# Fitting a helical minibinder to a porin surface

The site on this target, a porin family protein from a Parachlamydiaceae bacterium, posed a problem of mixed chemistry. Its strands and loops placed aliphatic and aromatic side chains beside hydroxyl groups and charges. A binder had to cover nonpolar surface without stripping polar groups of water and leaving them unpaired.

Target sequence: MKKYMFALIAMTSALFSSVAANECLEEGLYVGGFGGVNFLHIDKASGIKPGFMGGVSIGYKFENSVRLEGEFAYRRNRMKVPSYYDGHCALTTHSVMANVYYDHDLGYEWTPYIGAGIGYAHNTTMIHTKGDGVFSSQNKFAYQVMAGVNYKICDKTYAGLEYKYFKPQKHAHDHAVAVTLKRYF

Starting binder, 65 residues: DEEDEENKKKAFNFVLSLYLKQYNLVKKDEDDDDDDDHHHHHERIKDLKELANILIAVYILFFDP

Folding the sequences together gives this model.
Amino acid sequence: MKKYMFALIAMTSALFSSVAANECLEEGLYVGGFGGVNFLHIDKASGIKPGFMGGVSIGYKFENSVRLEGEFAYRRNRMKVPSYYDGHCALTTHSVMANVYYDHDLGYEWTPYIGAGIGYAHNTTMIHTKGDGVFSSQNKFAYQVMAGVNYKICDKTYAGLEYKYFKPQKHAHDHAVAVTLKRYF
Amino acid sequence: DEEDEENKKKAFNFVLSLYLKQYNLVKKDEDDDDDDDHHHHHERIKDLKELANILIAVYILFFDP
Repeated sequence: MKKYMFALIAMTSALFSSVAANECLEEGLYVGGFGGVNFLHIDKASGIKPGFMGGVSIGYKFENSVRLEGEFAYRRNRMKVPSYYDGHCALTTHSVMANVYYDHDLGYEWTPYIGAGIGYAHNTTMIHTKGDGVFSSQNKFAYQVMAGVNYKICDKTYAGLEYKYFKPQKHAHDHAVAVTLKRYF
Repeated sequence: DEEDEENKKKAFNFVLSLYLKQYNLVKKDEDDDDDDDHHHHHERIKDLKELANILIAVYILFFDP
């Protein structure tokens, strides 16, 4: 057990320290927000409309261009229902994620990046009829991967475009495209 | 949680009842020679498919974790 724990710590430390001599534009604490479109897919089901993803983040960028980030996100998608029924079916996910990113700092205003994260998703399915609702919710382990680009719009302030693949549970996954805004301190 | 399991069953049974009601409407259209509106029949089939997708989603998410 101890040798695997040391190996994990060593690999984690190497990831954070292996990118030397970067032209890092920003270093330190940041806060951010994001919003965009979410495409939810459930195995063997169809009829899920495009929906919304939005959230907030707080993180730290190291001089080796690695970022560690905590994220809270909200996603909501509706399913198609017969138009004559006074109701709707909605799938809502709240998530808390721990992310790692690598920014490919080039010394320019544009910074492409990749990232991955793990956490938990609180998945809620709601069927609403005539002012009454039936819902069920569950907490599941979740993971995600990200790719995007940030652009410096002001001192300490970046806007970006991000693609996110999010796996909130066994039978579902999400694709999202979002605009991001990030400010360093 | 026992309450969460009951909610899952309630949601499934509710959607199932809507599906079966719509199925009977489609079946009645097929049995009724007076219904010449092919457009109306296609709409009822579309509604049935929408309910089927909801039923499949509820089943997979709640009962096949």

All structures and binding effects here were computed rather than measured, and may be mistaken. Each trial altered the best design so far, called the parent sequence. Substitutions always refer to the binder, whose two helices and terminal loop faced the site.

## 1. E50D

E50D, in helix 2, ranked about level with the parent sequence and was not kept. Both glutamate and the shorter aspartate lay against target K80. Preserving a negative charge beside this lysine may explain why length mattered little.

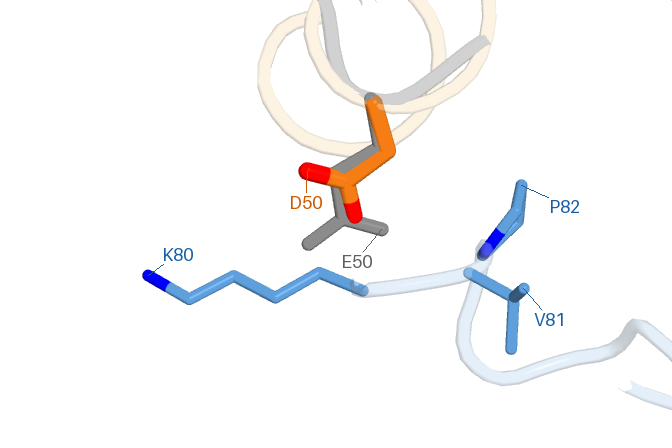
E50D beside target K80, V81 and P82, with the old side chain gray, the new one orange and target residues blue. Throughout, dashed lines are the polar contacts of just the one model drawn; some don't hold up in repeat predictions, and the text doesn't count them.

## 2. E50D/I60T

E50D/I60T, both in helix 2, was predicted to be tolerated, but did not displace the parent sequence. This time D50 only grazed target K80, V81 and P82. Binder I60 had rested against target K44 and H171, whereas threonine met I42 and H171. Neither original side chain appeared essential.

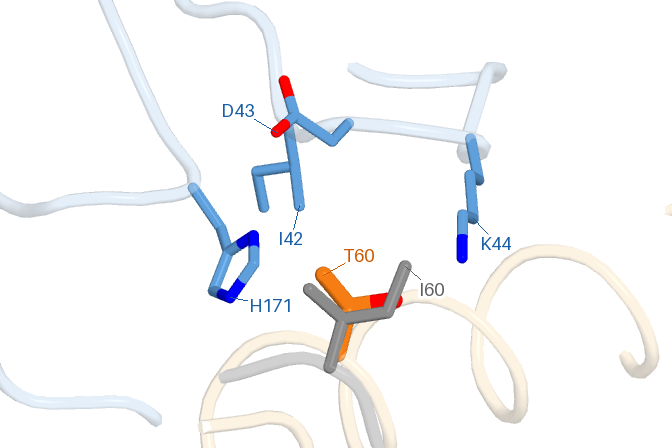
I60T with target I42, D43, K44 and H171.

## 3. F14R/D47Y

F14R/D47Y ranked lower and was discarded. In helix 1, F14 had covered target I127 and T129; in helix 2, D47 had met target P82 and Y84. The variant could not be placed reliably, so its contacts were unknown. Putting a charge in place of an aromatic ring beside isoleucine was a plausible liability, but the bulky tyrosine could also have been responsible.

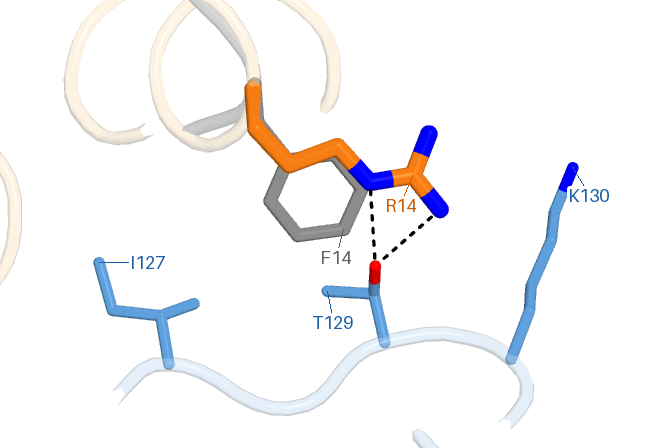
F14R with target I127, T129 and K130.

## 4. N53L/L61F

The helix 2 pair N53L/L61F was predicted to be severely damaging and was dropped. Binder N53 had hydrogen-bonded to the side chain and backbone of target S46, and L61 had contacted target I42. Leucine cannot make those side-chain hydrogen bonds, and phenylalanine needs more room than leucine. Both explanations remained tentative, since the model gave no trustworthy arrangement of the complex.

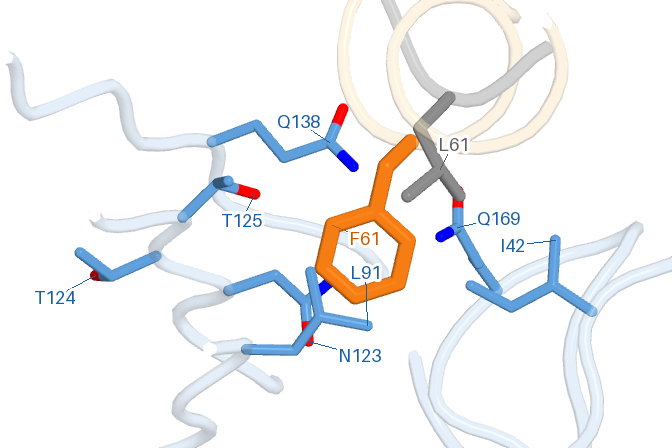
L61F among target I42, L91, N123, T124, T125, Q138 and Q169.

## 5. I60T

I60T alone left the ranking essentially unchanged, and the parent sequence stood. Threonine kept the contact with target H171 and exchanged K44 for I42 and D43. Binder D64 gained a salt bridge to K44, while N53 lost its hydrogen bond to the backbone of target S46. This partly polar neighborhood seemed to accept either β-branched residue.

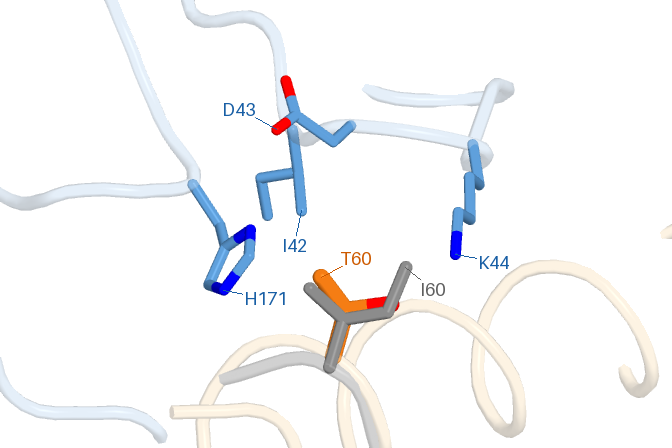
I60T with target I42, D43, K44 and H171.

## 6. D47S/A57V

D47S/A57V, in helix 2, was predicted to be tolerated but was not adopted. Serine retained target P82 and gave up Y84. Valine reached target I42 as well as M79, which alanine had already touched. The added nonpolar contact may have offset the loss, or both changes may have mattered little.

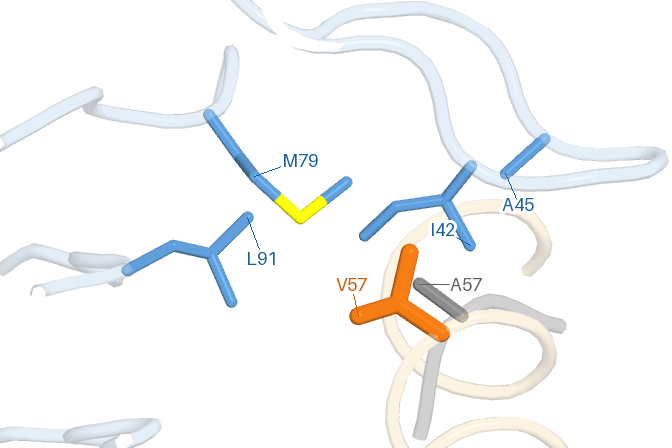
A57V with target I42, A45, M79 and L91.

## 7. P65Q

With P65Q, at the end of the terminal loop, the design ranked about the same, so proline stayed. The backbone of P65 had hydrogen-bonded to target K170, whereas glutamine found no lasting partner. That terminal bond apparently contributed little.

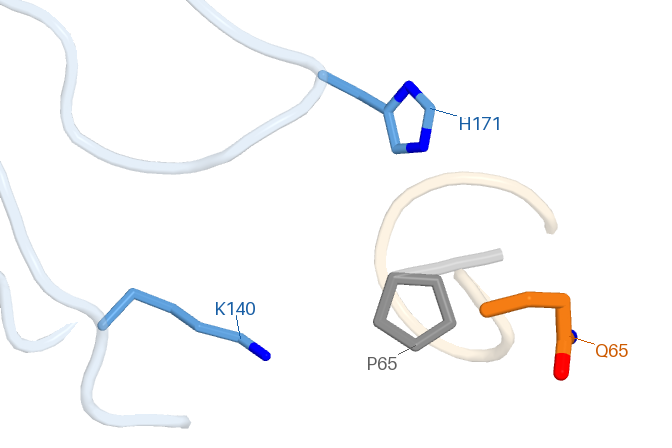
P65Q with target K140 and H171.

## 8. A11L

A11L, in helix 1, ranked far higher and became the parent sequence. Alanine had scarcely reached target I127 and V134. Leucine nestled against both and against T125, suggesting that its branched hydrocarbon filled vacant space over a largely nonpolar patch of strand.

Elsewhere, binder N7, A57 and F62 gained contacts with target S136, I42 and Q138, respectively. Hydrogen bonds from binder D4 to target S136 and from N53 to the S46 backbone disappeared, as did the contact of F14 with T129. Better nonpolar packing seemed to outweigh these losses.

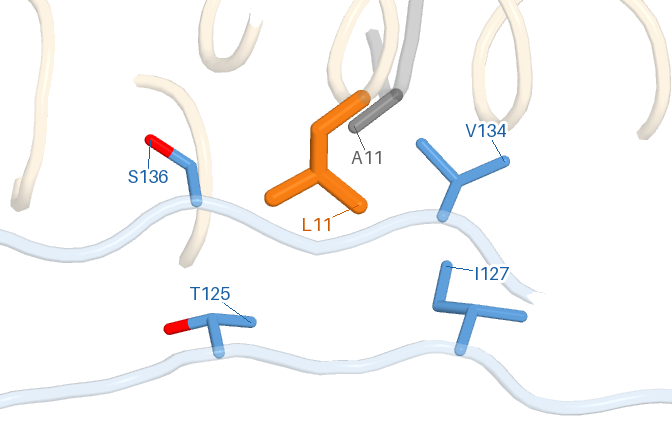
A11L with target T125, I127, V134 and S136.

## 9. L11M/A57M

L11M/A57M, one substitution in each helix, ranked far lower and was rejected. M11 kept leucine's partners and added target F135 and S136, while M57 added L91 to I42 and M79. However, binder Q22 lost its hydrogen bond to target Y84, D47 lost contact with the same tyrosine, and I54 left target C89. The longer, flexible side chains may have shifted the helices, though neither could be blamed individually.

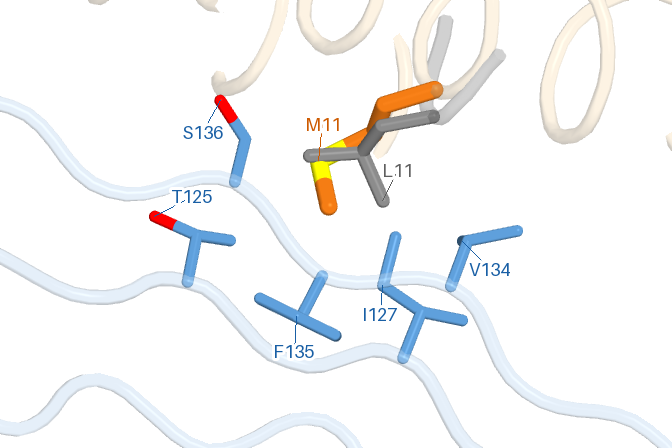
L11M with target T125, I127, V134, F135 and S136.

## 10. I56T/D64V

I56T/D64V was predicted to be advantageous, and both substitutions entered the parent sequence. In helix 2, T56 lay against target K44 and A45, as isoleucine had. In the loop, V64 kept the backbone hydrogen bond to target H171 and also leaned against that histidine, while binder P65 gained a backbone bond to it. Threonine may have suited the polar surroundings of the lysine, and valine may have helped seat the loop, but their contributions were not separated.

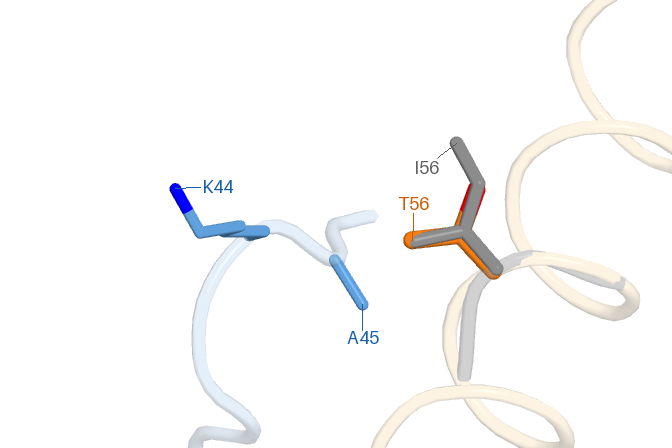
I56T beside target K44 and A45.

## 11. L11M/L51S

L11M/L51S ranked below the parent sequence and was set aside. Methionine again extended to target F135 and S136. In helix 2, S51 traded leucine's contact with target P82 for a hydrogen bond to Y84, while binder Q22 lost its own bond to Y84. Uncovering the proline may have been costly. Alternatively, methionine, present in both this trial and trial 9, may have fitted less well than leucine despite its reach.

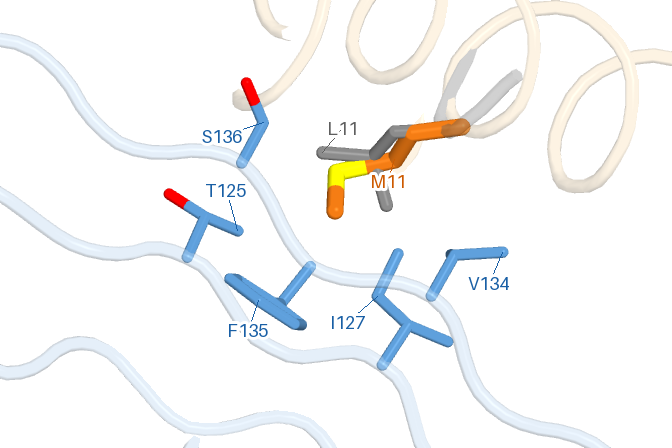
L11M with target T125, I127, V134, F135 and S136.

## 12. L18M/Q22E

The helix 1 pair L18M/Q22E made no appreciable difference to the ranking and was not retained. Methionine took over leucine's contact with target Y85. Glutamate preserved the hydrogen bond to target Y84, though not glutamine's packing against it. Each replacement supplied similar chemistry, which probably explained the tolerance.

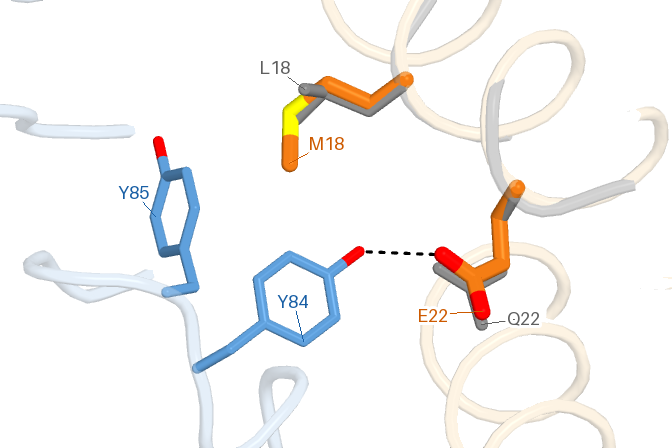
L18M and Q22E beside target Y84 and Y85.

## 13. D47V/P65D

D47V/P65D was predicted to be damaging, leaving the parent sequence in place. V47, in helix 2, kept target P82 but lost Y84, and binder Q22 also lost its hydrogen bond to Y84. At the terminus, D65 held the backbone bond to target K170 but not the one to H171. Binder T56 and I60 left target A45 and I42, respectively. Because D47S and P65Q had given up similar local contacts without penalty, the wider rearrangement was perhaps the likelier cause.

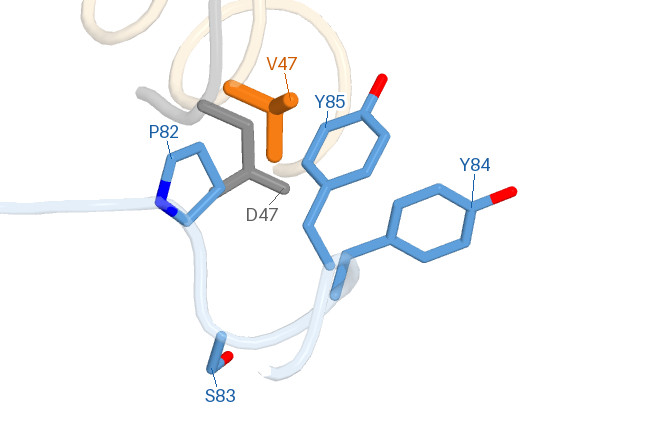
D47V with target P82, S83, Y84 and Y85.

## 14. N7R/V15A

N7R/V15A, both in helix 1, ranked higher and was carried forward. Asparagine had contacted target S136; arginine instead lay against F135, whose aromatic ring could suit its long chain and flat, charged tip. Alanine largely gave up valine's contact with target I127, but binder I54 now reached that residue, and L11 gained S136. The smaller side chain may have let the helices settle differently, although the gain belonged to the pair.

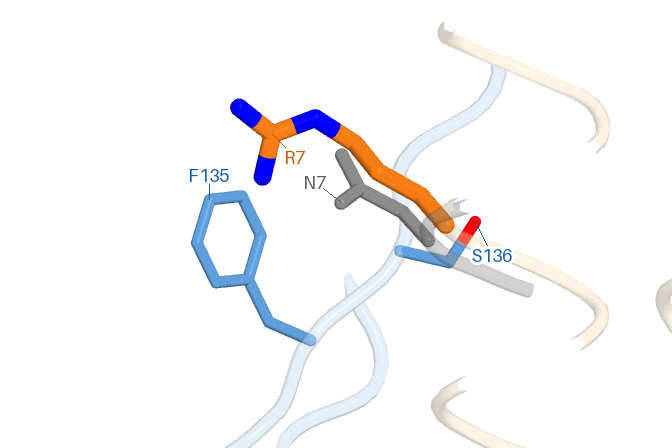
N7R with target F135 and S136.

## 15. D47T/F62R

D47T/F62R, both in helix 2, ranked far lower and was abandoned. T47 kept target P82 and exchanged Y84 for Y85. F62 had covered target T125, S136, S137 and Q138. Arginine retained packing with S136 and Q138, and hydrogen-bonded to T125, S136 and the backbones of N123 and S136. Binder N53 swapped its bond to the target S46 side chain for one to the backbone. The new bonds may not have repaid the cost of losing the ring and partly burying a charge, but D47T could have contributed.

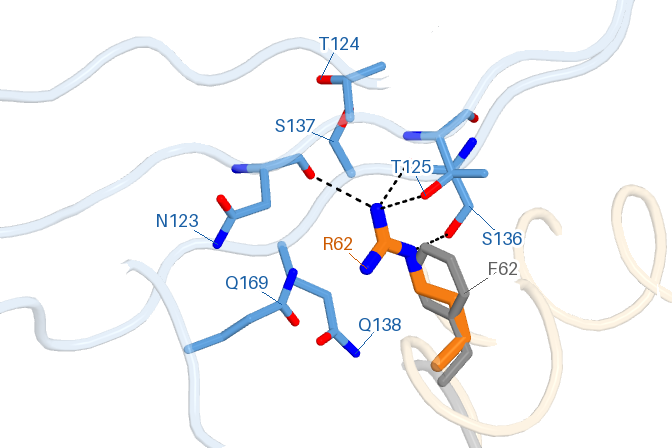
D47T/F62R seen at F62R, with target N123, T124, T125, S136, S137, Q138 and Q169.

## The resulting design

The best design carried N7R/A11L/V15A/I56T/D64V. It ranked far above the start, and its interface was predicted with confidence.

Final sequence: DEEDEERKKKLFNFALSLYLKQYNLVKKDEDDDDDDDHHHHHERIKDLKELANILTAVYILFFVP

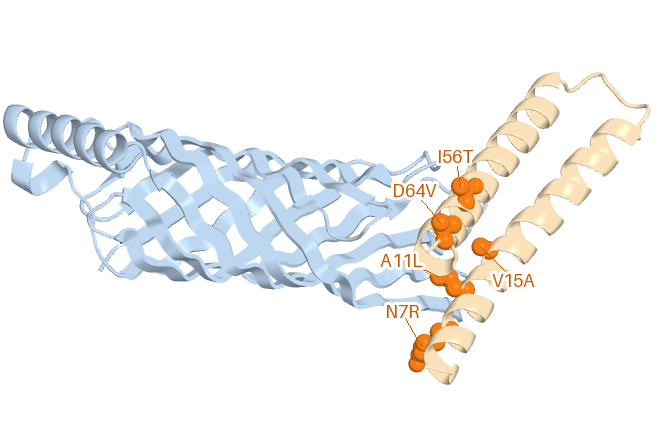
The final complex, with the target pale blue, the binder pale orange and side chains that differ from the start as orange spheres.

## What the target favored

The predictions favored nonpolar coverage of the target's strands. The clearest case was leucine at binder position 11, over target T125, I127 and V134. Around it, the best design kept aromatic residues at 14 and 62 and aliphatic ones at 54, 57 and 61, the latter group facing target M79, C89 and I42. Position 57 accommodated a small side chain, alanine or valine.

Along the target's loops, the favored design placed hydrogen-bonding residues at binder positions 22 and 53, toward Y84 and S46, and nonpolar ones at 18 and 51, toward Y85 and P82. R7 with A15, and T56 with V64, were predicted to help as pairs. Positions 18, 22, 50 and 60 tolerated the modest changes tried, and 65 tolerated glutamine.

The predictions disfavored designs with arginine at 14 or 62, methionine at 11 or 57, serine at 51, tyrosine, valine or threonine at 47, aspartate at 65, or N53L/L61F. Each was seen only in a paired substitution, so individual blame remained uncertain. Overall, they favored filling vacant nonpolar space while preserving the surrounding fit, and extra contacts or hydrogen bonds alone did not ensure a higher rank.